Designing a nanobody against a DUF3168 domain-containing protein

The target is a DUF3168 domain-containing protein from Caldiarchaeum subterraneum.

Target sequence: MTWLTSLVEQLVQTIRGEAGIPVYVGWRPATTLPMATLQIRNCEITPLDLSANIHLITADVQIDFWHSSAKACDETVEKTLAALEQARGSLGIFFLGVEGLADVGDEKAFRKMLLLRLKTVK

Starting nanobody, numbered sequentially rather than by an antibody scheme: QVQLQESGGGLVQPGGSLRLSCSASGSIFDILVMGWYRQALGKQRELVANITFDGSTKYIDSVKGRFTISRDNAKNMVYLQMNSLKPEDTAVYFCNAVLVVNEDGSDLSSYWGQGTQVTVSS

The predicted pose of the binder on its target:
């Protein structure tokens, strides 16, 4: 499914470019600071027009951020949200919503977990 | 409420050109897909071309290279440029739009125009 791979790459590049931190696909423990991971938690594919082979894609995306301080972690989350909102037209995303934002305990770093829901048409 | 209005149909010689237009009016938050379908006498309606929110296009094989779909998002317009027309392109052409009427993207609806006749005859 090449459109999903392309979407993930575009999300990663957008975050990497605007937040200025390494971003990895798939959860992994932090090895350097700062860093983020991005994973697709769920992807629903709903037909909108079967004769045209058009589908609504609803994806739940989890992005975890690790940083050296809580303030820097929060700033990175803010940059990421701003970057994604500004890029949603070029990403083909007609809806982007924050489903959750939470501090998560981590033995080596400050970590924040961002849950997003996005919708696109493919 | 949303209304779609086609224009630009008519009678044309084989090898000729026509440009169809479709305007969408009413309470519209975003248009996700606009497209053209056609129905020849005694046949089922078939996709001709569509264009999605991100600008991606799809065409059926019989019109590739001859037809071009485009959209003007600022005006909520879609166009179908039809070149090198053939008698088998004779049909009623319908505009279709899949759109959202609210900003959270949860209320999607599909709308159809009334159709415009295209006749290709010597």
């Amino acid at each position: 499914m090449t459109w999903l791979t392309s979407l993930v790459e575009q999300l990663v590049q957008t975050i990497r470019g605007e937040a200025g931190i390494p971003v990895y696909v798939g959860w992994r423990p932090a090895t350097t600071l700062p860093m983020a991971t991005l994973q697709i938690r769920n992807c629903e594919i709903t037909p909108l027009d079967l004769s045209a082979n058009i589908h609504l894609i609803t994806a739940d995306v989890q992005i975890d951020f690790w940083h050296s301080s809580a303030k820097a972690c929060d700033e990175t989350v803010e940059k990421t949200l701003a970057a994604l909102e500004q890029a949603r037209g070029s990403l083909g995303i007609f809806f982007l919503g924050v489903e959750g934002l939470a501090d998560v305990g981590d033995e080596k770093a400050f970590r924040k977990m961002l849950l997003l829901r996005l919708k696109t048409v493919k | 409420q949303v209304q779609l209005q086609e224009s630009g149909g008519g009678l044309v010689q084989p090898g000729g050109s026509l440009r169809l237009s479709c305007s969408a009016s009413g309470s519209i938050f975003d248009i996700l897909v606009m497209g053209w379908y056609r129905q020849a006498l005694g046949k089922q309606r078939e996709l001709v071309a569509n264009i999605t929110f991100d600008g991606s296009t799809k065409y059926i094989d019989s019109v590739k290279g001859r037809f071009t779909i485009s959209r003007d998002n600022a005006k909520n317009m879609v166009y179908l440029q039809m070149n090198s027309l053939k008698p088998e392109d004779t049909a009623v052409y319908f505009c279709n739009a899949v759109l959202v009427v609210n900003e959270d993207g949860s209320d999607l609806s599909s709308y159809w125009g009334q159709g415009t006749q295209v006749t290709v005859s010597s």

All structures and binding outcomes here are computed predictions, and none has been measured.

Trial 1. How does changing glycine 105 to leucine and serine 106 to methionine rate for binding? Both sit in the binder's CDR3 loop, where Gly105 makes a backbone hydrogen bond to target Lys119 and Ser106 grazes the same lysine. Result: Harmful, the prediction says. The binder can no longer be placed on the target with confidence, so there are no new contacts to read. The loop may need glycine's small size or flexibility, though either replacement could be responsible. The starting design remains the incumbent, the best design so far.

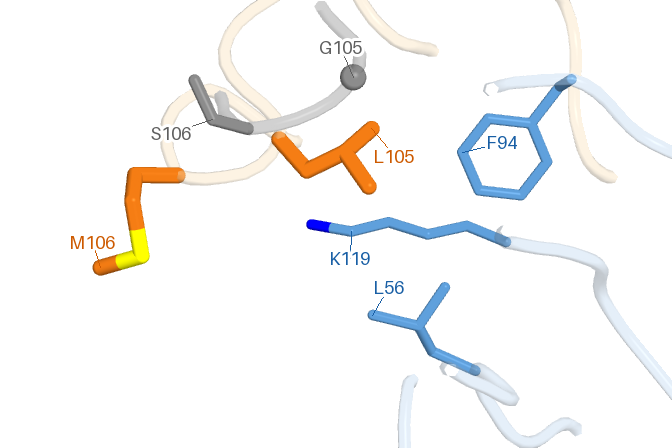
Glycine 105 to leucine and serine 106 to methionine, with old side chains in gray, new ones in orange, and target Leu56, Phe94 and Lys119 in blue. Each close-up shows one of several predicted models, with close polar atoms joined by dashes; the description keeps to bonds found in a majority of the models.

Trial 2. What is the verdict on asparagine 96 to arginine with glycine 105 to tryptophan? In CDR3, Asn96 only brushes target Asp49, while Gly105 has its backbone bond to target Lys119. Result: Unfavorable, with weaker binding predicted. Again no reliable pose emerges, and both replacements are dropped. A bulky residue at binder position 105 is common to both trials, which makes it the likelier culprit.

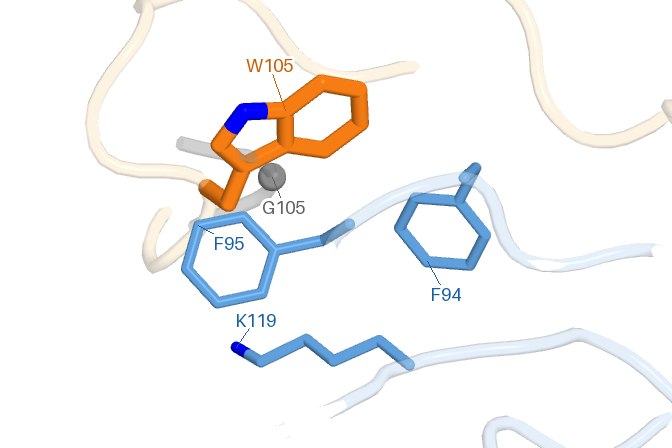
Glycine 105 to tryptophan, with target Phe94, Phe95 and Lys119.

Trial 3. Does changing phenylalanine 53 to isoleucine and lysine 58 to arginine raise, lower or preserve binding? In the binder's CDR2, Phe53 rests against target Gly92 and Phe94, and Lys58 just reaches target Ala52 and Asn53. Result: It raises predicted binding, and this design becomes the incumbent. Ile53 keeps only the Gly92 contact, while Arg58 lies against target Ile54. Arginine's broad, flat end may cover that hydrophobic side chain better than lysine can, but the two replacements are not tested separately.

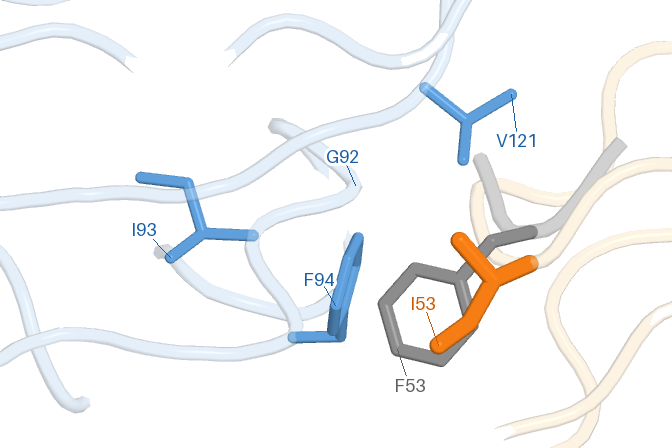
Phenylalanine 53 to isoleucine, with target Gly92, Ile93, Phe94 and Val121.

Trial 4. Is changing aspartate 30 to serine and aspartate 54 to tyrosine expected to increase affinity? Asp30 in CDR1 skims target Phe94, and Asp54 in CDR2 lightly touches target Lys122 and the stretch from Gly89 to Gly92. Result: No, a decrease is expected, and the incumbent stays. Ser30 finds no stable contact. Tyr54 leans on target Gly92 and hydrogen-bonds to its backbone, but binder Thr52 loses its packing against target Val121. Accommodating the large ring may cost the loop more than the new bond returns.

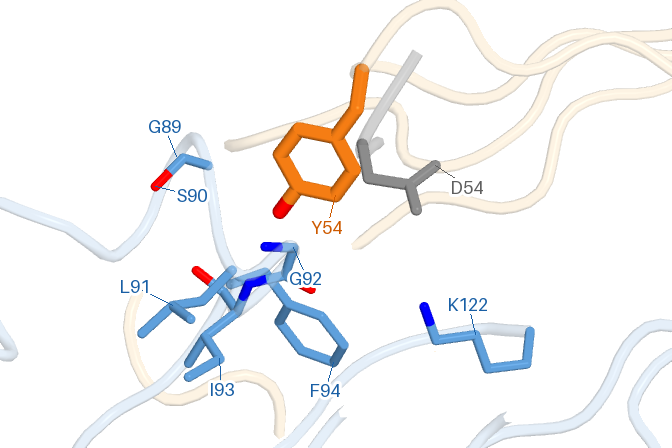
Aspartate 54 to tyrosine, with target Gly89 through Phe94 and Lys122.

Trial 5. Are threonine 52 to alanine and isoleucine 53 to leucine tolerated without loss of affinity? In CDR2, Thr52 sits against target Ile54 and Val121, and Ile53 against target Gly92. Result: No, predicted affinity falls, and neither is kept. Leu53 still meets Gly92, but Ala52 holds no lasting contact with the target. The likely reason is that alanine is too short to reach the hydrophobic pair that threonine covers.

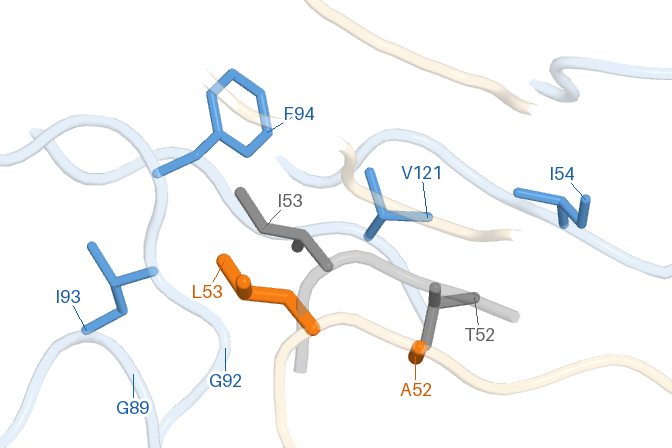
Threonine 52 to alanine and isoleucine 53 to leucine, with target Ile54, Gly92, Phe94 and Val121.

Trial 6. True or false: with aspartate 30 to serine and serine 110 to aspartate, the binder no longer binds as well as the incumbent? Binder Asp30 grazes target Phe94, and Ser110 in CDR3 has no consistent partner on the target. Result: False; it is predicted to bind about as well, and the incumbent stays. Ser30 also grazes Phe94, and Asp110 gains no partner, so little changes at the interface. Since Ser30 appears harmless here, Tyr54 becomes the likelier cause of the loss in trial 4.

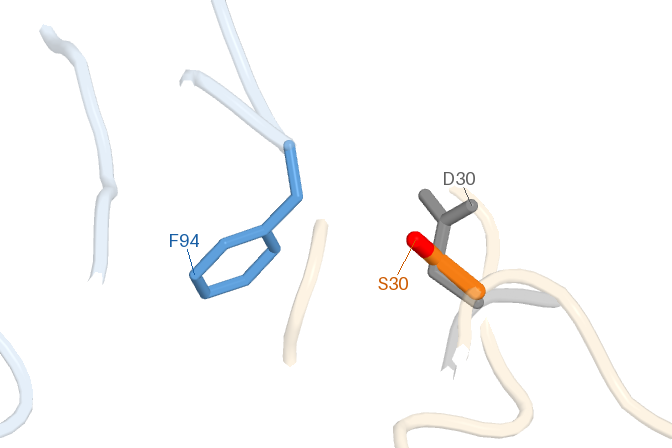
Aspartate 30 to serine, with target Phe94.

Trial 7. How does changing aspartate 30 to tryptophan and threonine 52 to isoleucine rate? Binder Asp30 makes only glancing contact with target Phe94, while Thr52 covers target Ile54 and Val121. Result: Beneficial, by prediction, and both replacements enter the incumbent. Trp30 packs against Phe94 and hydrogen-bonds to its backbone. Ile52 keeps threonine's partners and also reaches target Lys122. Nearby, binder Ile53 gains contact with Phe94, and Arg58 bonds to the backbone of target Asn53. Both replacements put more nonpolar surface against hydrophobic target residues, so both plausibly contribute.

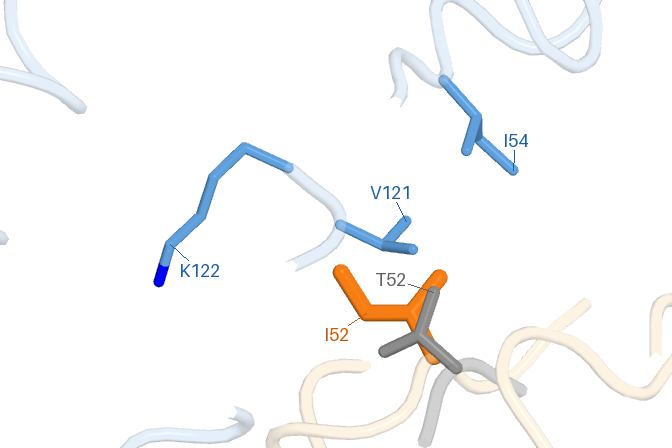
Threonine 52 to isoleucine, with target Ile54, Val121 and Lys122.

Trial 8. What is the verdict on asparagine 50 to methionine with asparagine 96 to arginine? Asn50 in CDR2 only brushes target Ala52 and Ile54, and Asn96 in CDR3 has no stable target contact in the incumbent. Result: Favorable, with stronger binding predicted, and both are carried forward. Met50 settles against Ala52 and Ile54. Arg96 forms a salt bridge with target Asp49 and a hydrogen bond to the backbone of target Leu48, while the binder's framework residues Tyr37 and Leu47 gain packing against target Ser51. Each replacement seems to match its surroundings, one nonpolar and one acidic. Arg96's presence in an improved design also points further toward Trp105 as the trouble in trial 2.

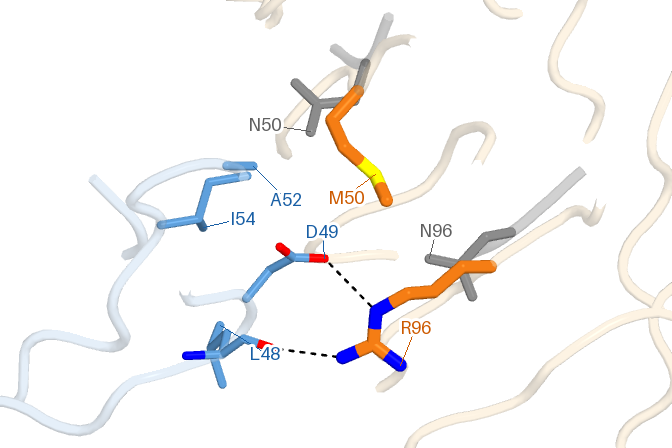
Asparagine 50 to methionine and asparagine 96 to arginine, with target Leu48, Asp49, Ala52 and Ile54.

Trial 9. Does changing leucine 32 to phenylalanine and methionine 50 to lysine raise, lower or preserve binding? Leu32 in CDR1 nestles against target Phe94 and Val121, and Met50 against target Ala52 and Ile54. Result: It lowers predicted binding sharply, and the incumbent stands. No trustworthy pose remains to show why. Lysine may bring a charge into a nonpolar patch, phenylalanine may crowd a space that fits leucine, or both.

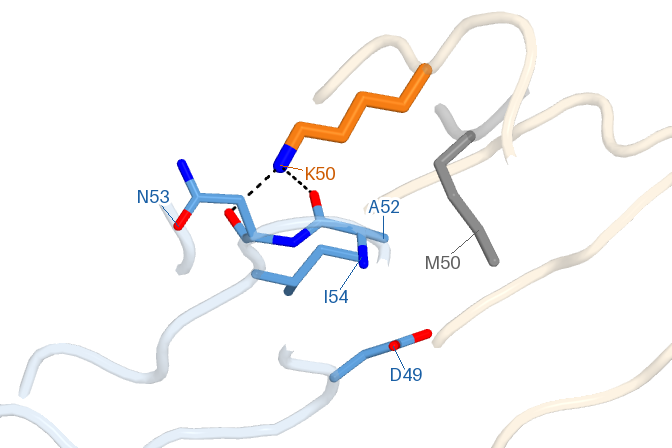
Methionine 50 to lysine, with target Asp49, Ala52, Asn53 and Ile54.

Trial 10. Is changing leucine 32 to isoleucine and arginine 58 to asparagine expected to increase affinity? Binder Leu32 contacts target Phe94 and Val121. In the incumbent, Arg58 lies on target Ile54 and hydrogen-bonds to the backbone of target Ala52. Result: No, a decrease is expected, and the pair is set aside. Ile32 keeps both partners, while Asn58 keeps the hydrogen bond but loses Ile54. Other contacts are reshuffled: binder Trp30 gains target Arg88, for example, and binder Arg96 loses its bond to the backbone of target Leu48. Reduced cover over Ile54 is a plausible cause, though the altered branching at position 32 may also matter.

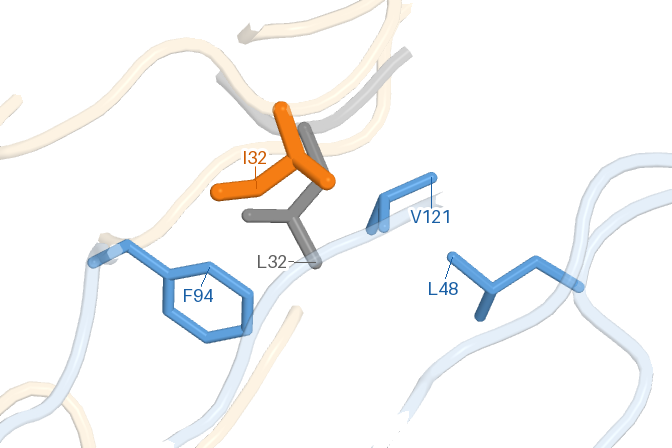
Leucine 32 to isoleucine, with target Leu48, Phe94 and Val121.

Trial 11. Are valine 100 to alanine and aspartate 104 to arginine tolerated without loss of affinity? In CDR3, Val100 rests on target Phe94 and Asp104 on target Phe95. Result: Yes, and predicted affinity even improves, giving a new incumbent. Arg104 keeps the Phe95 contact and adds a salt bridge with target Glu99 and a backbone hydrogen bond to target Lys119, although it comes close to the like charge of target Arg117. Ala100 has no firm contact. Binder Val33 and Val98 gain packing against target Leu48, while Trp30 loses its hydrogen bond and Ile53 leaves target Gly92. The charge pairing may outweigh these losses, and the smaller alanine may also let the binder settle differently.

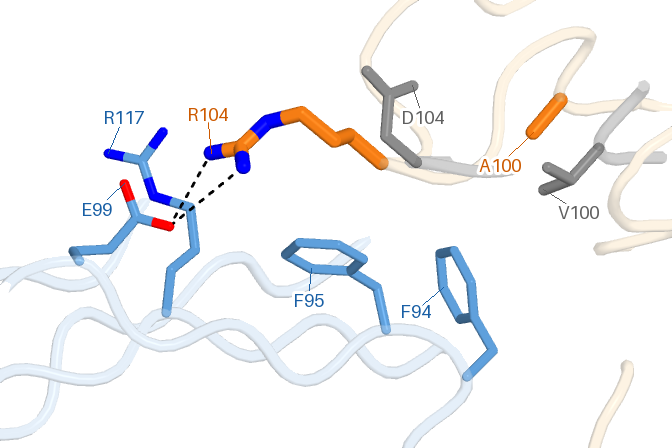
Valine 100 to alanine and aspartate 104 to arginine, with target Phe94, Phe95, Glu99 and Arg117.

Trial 12. True or false: with glutamate 103 to proline and serine 106 to aspartate, the binder falls short of the incumbent? In CDR3, Glu103 skims target Phe95 and Ser106 skims target Lys119. Result: False; computed binding is about the same, and the incumbent is retained. Pro103 and Asp106 make the same faint contacts. These positions probably lie at the rim of the interface, where even a considerable change in chemistry can count for little.

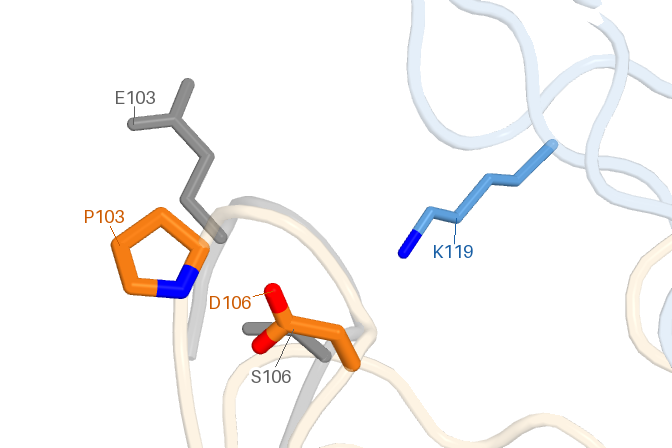
Glutamate 103 to proline and serine 106 to aspartate, with target Lys119.

Trial 13. How does changing isoleucine 52 to asparagine and glutamate 103 to serine rate? Binder Ile52 spans target Ile54 and Val121, while Glu103 just reaches target Phe95. Result: Very harmful, according to the prediction, and neither is kept. Asn52 touches Val121 and bonds to its backbone but gives up Ile54, and Ser103 stays marginal. Despite some gains, including a salt bridge from binder Asp54 to target Lys122, binder Leu32 and Val33 come off target Leu48, and Tyr37 loses its packing against target Asp49. Position 103 has already accepted proline, so the polar residue at 52 is the likelier cause.

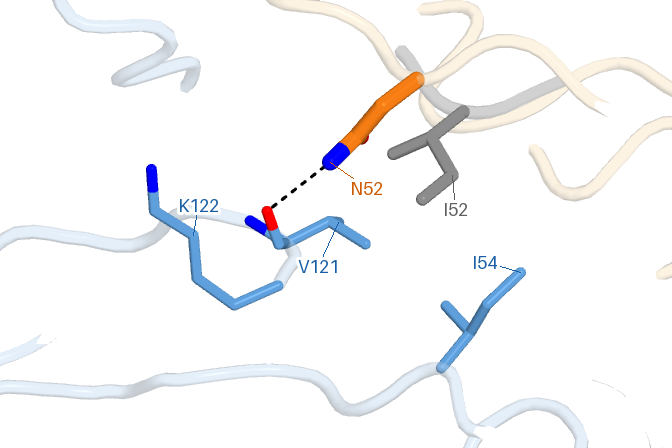
Isoleucine 52 to asparagine, with target Ile54, Val121 and Lys122.

Trial 14. What is the verdict on glycine 105 to glutamine with serine 106 to asparagine? Binder Gly105 hydrogen-bonds through its backbone to target Lys119, which Ser106 only brushes. Result: Unfavorable, with weaker binding expected, so the incumbent holds. Asn106 brushes Lys119 much as serine does, but Gln105 loses the bond and finds no stable substitute. CDR2 gains some contacts, yet binder Arg104 leaves target Phe95, and Leu32 and Val33 leave target Leu48. Glycine can adopt backbone angles that other residues resist, and this loop may rely on them.

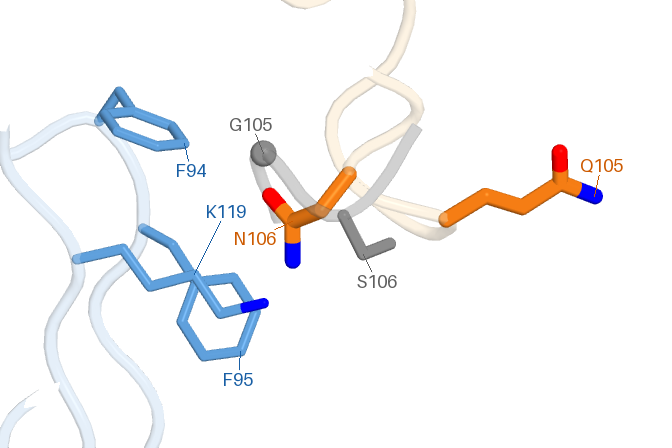
Glycine 105 to glutamine and serine 106 to asparagine, with the old binder laid onto the new pose beside target Phe94, Phe95 and Lys119.

Trial 15. Does changing isoleucine 52 to tyrosine and glycine 105 to aspartate raise, lower or preserve binding? Binder Ile52 covers target Ile54 and Val121, and Gly105 has its backbone bond to target Lys119. Result: It greatly lowers predicted binding, and the incumbent is unchanged. The binder shifts on the target. Tyr52 meets target Val121 and Lys122 but not Ile54, and Asp105 trades the bond for faint contact with target Phe94 and Phe95. Binder Trp30 picks up target Arg88, Gly89 and Ile93, while packing is lost at target Leu48 and Asp49. Either the oversized ring or the loss of glycine could be unseating the binder.

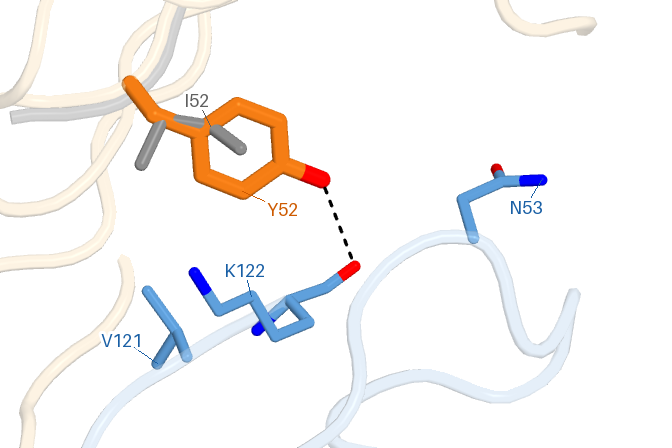
Isoleucine 52 to tyrosine, with the old binder laid onto the new pose beside target Asn53, Val121 and Lys122.

Trial 16. Is changing tryptophan 30 to phenylalanine and arginine 104 to tryptophan expected to increase affinity? Binder Trp30 lies against target Phe94. Arg104 rests on target Phe95, pairs with Glu99 near Arg117, and makes a backbone bond to Lys119. Result: No, a decrease is expected, and neither is adopted. Phe30 still meets Phe94, and Trp104 keeps Phe95 and the backbone bond, but the salt bridge is gone. Pairing with Glu99 may be worth more than escaping repulsion from Arg117, though the smaller ring at position 30 could share the blame.

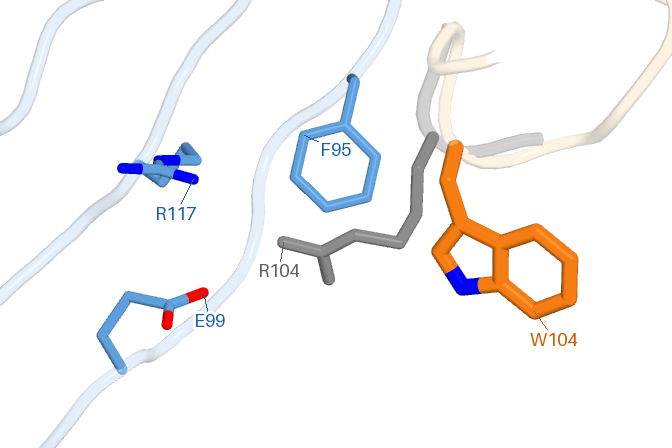
Arginine 104 to tryptophan, with target Phe95, Glu99 and Arg117.

The best design overall is the incumbent from trial 11. It carries Trp30, Met50, Ile52, Ile53, Arg58, Arg96, Ala100 and Arg104, collected in trials 3, 7, 8 and 11. It is predicted to bind far better than the starting nanobody, with moderate confidence in the modelled interface.

Final sequence: QVQLQESGGGLVQPGGSLRLSCSASGSIFWILVMGWYRQALGKQRELVAMIIIDGSTRYIDSVKGRFTISRDNAKNMVYLQMNSLKPEDTAVYFCRAVLAVNERGSDLSSYWGQGTQVTVSS

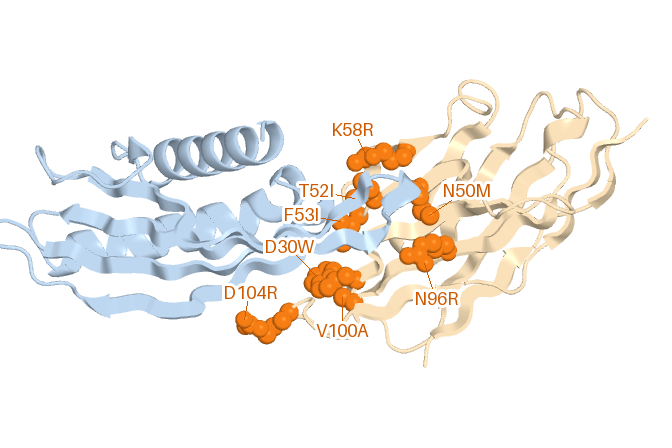
The whole final complex, with the target in pale blue, the binder in pale orange and side chains that differ from the start as orange spheres.

What does this target want from a binder? The predictions favor well-fitted nonpolar cover over target Leu48, Ala52, Ile54, Phe94 and Val121. On the binder, that means a large aromatic at 30 and medium-sized hydrophobic side chains at 32, 33, 50, 52, 53 and 98, with Arg58 adding cover over target Ile54. Position 52 looks especially selective, since isoleucine accompanies a gain while alanine, asparagine and tyrosine all lose target Ile54 and accompany losses.

Around that patch, the predictions favor arginine at binder positions 96 and 104, facing target Asp49 and Glu99, and glycine at 105 for its backbone bond to target Lys119. Framework Tyr37 and Leu47, never varied, support the contact around target Asp49, Ser51 and Ala52. Binder positions 103, 106 and 110 appear more forgiving.

Because replacements always come in pairs, these preferences remain inferences. With that caution, the predictions argue against replacing binder Gly105, putting a tiny, polar or bulky residue in place of Ile52, introducing lysine at 50 or large rings at 32 and 54, and giving up the arginines at 58 and 104.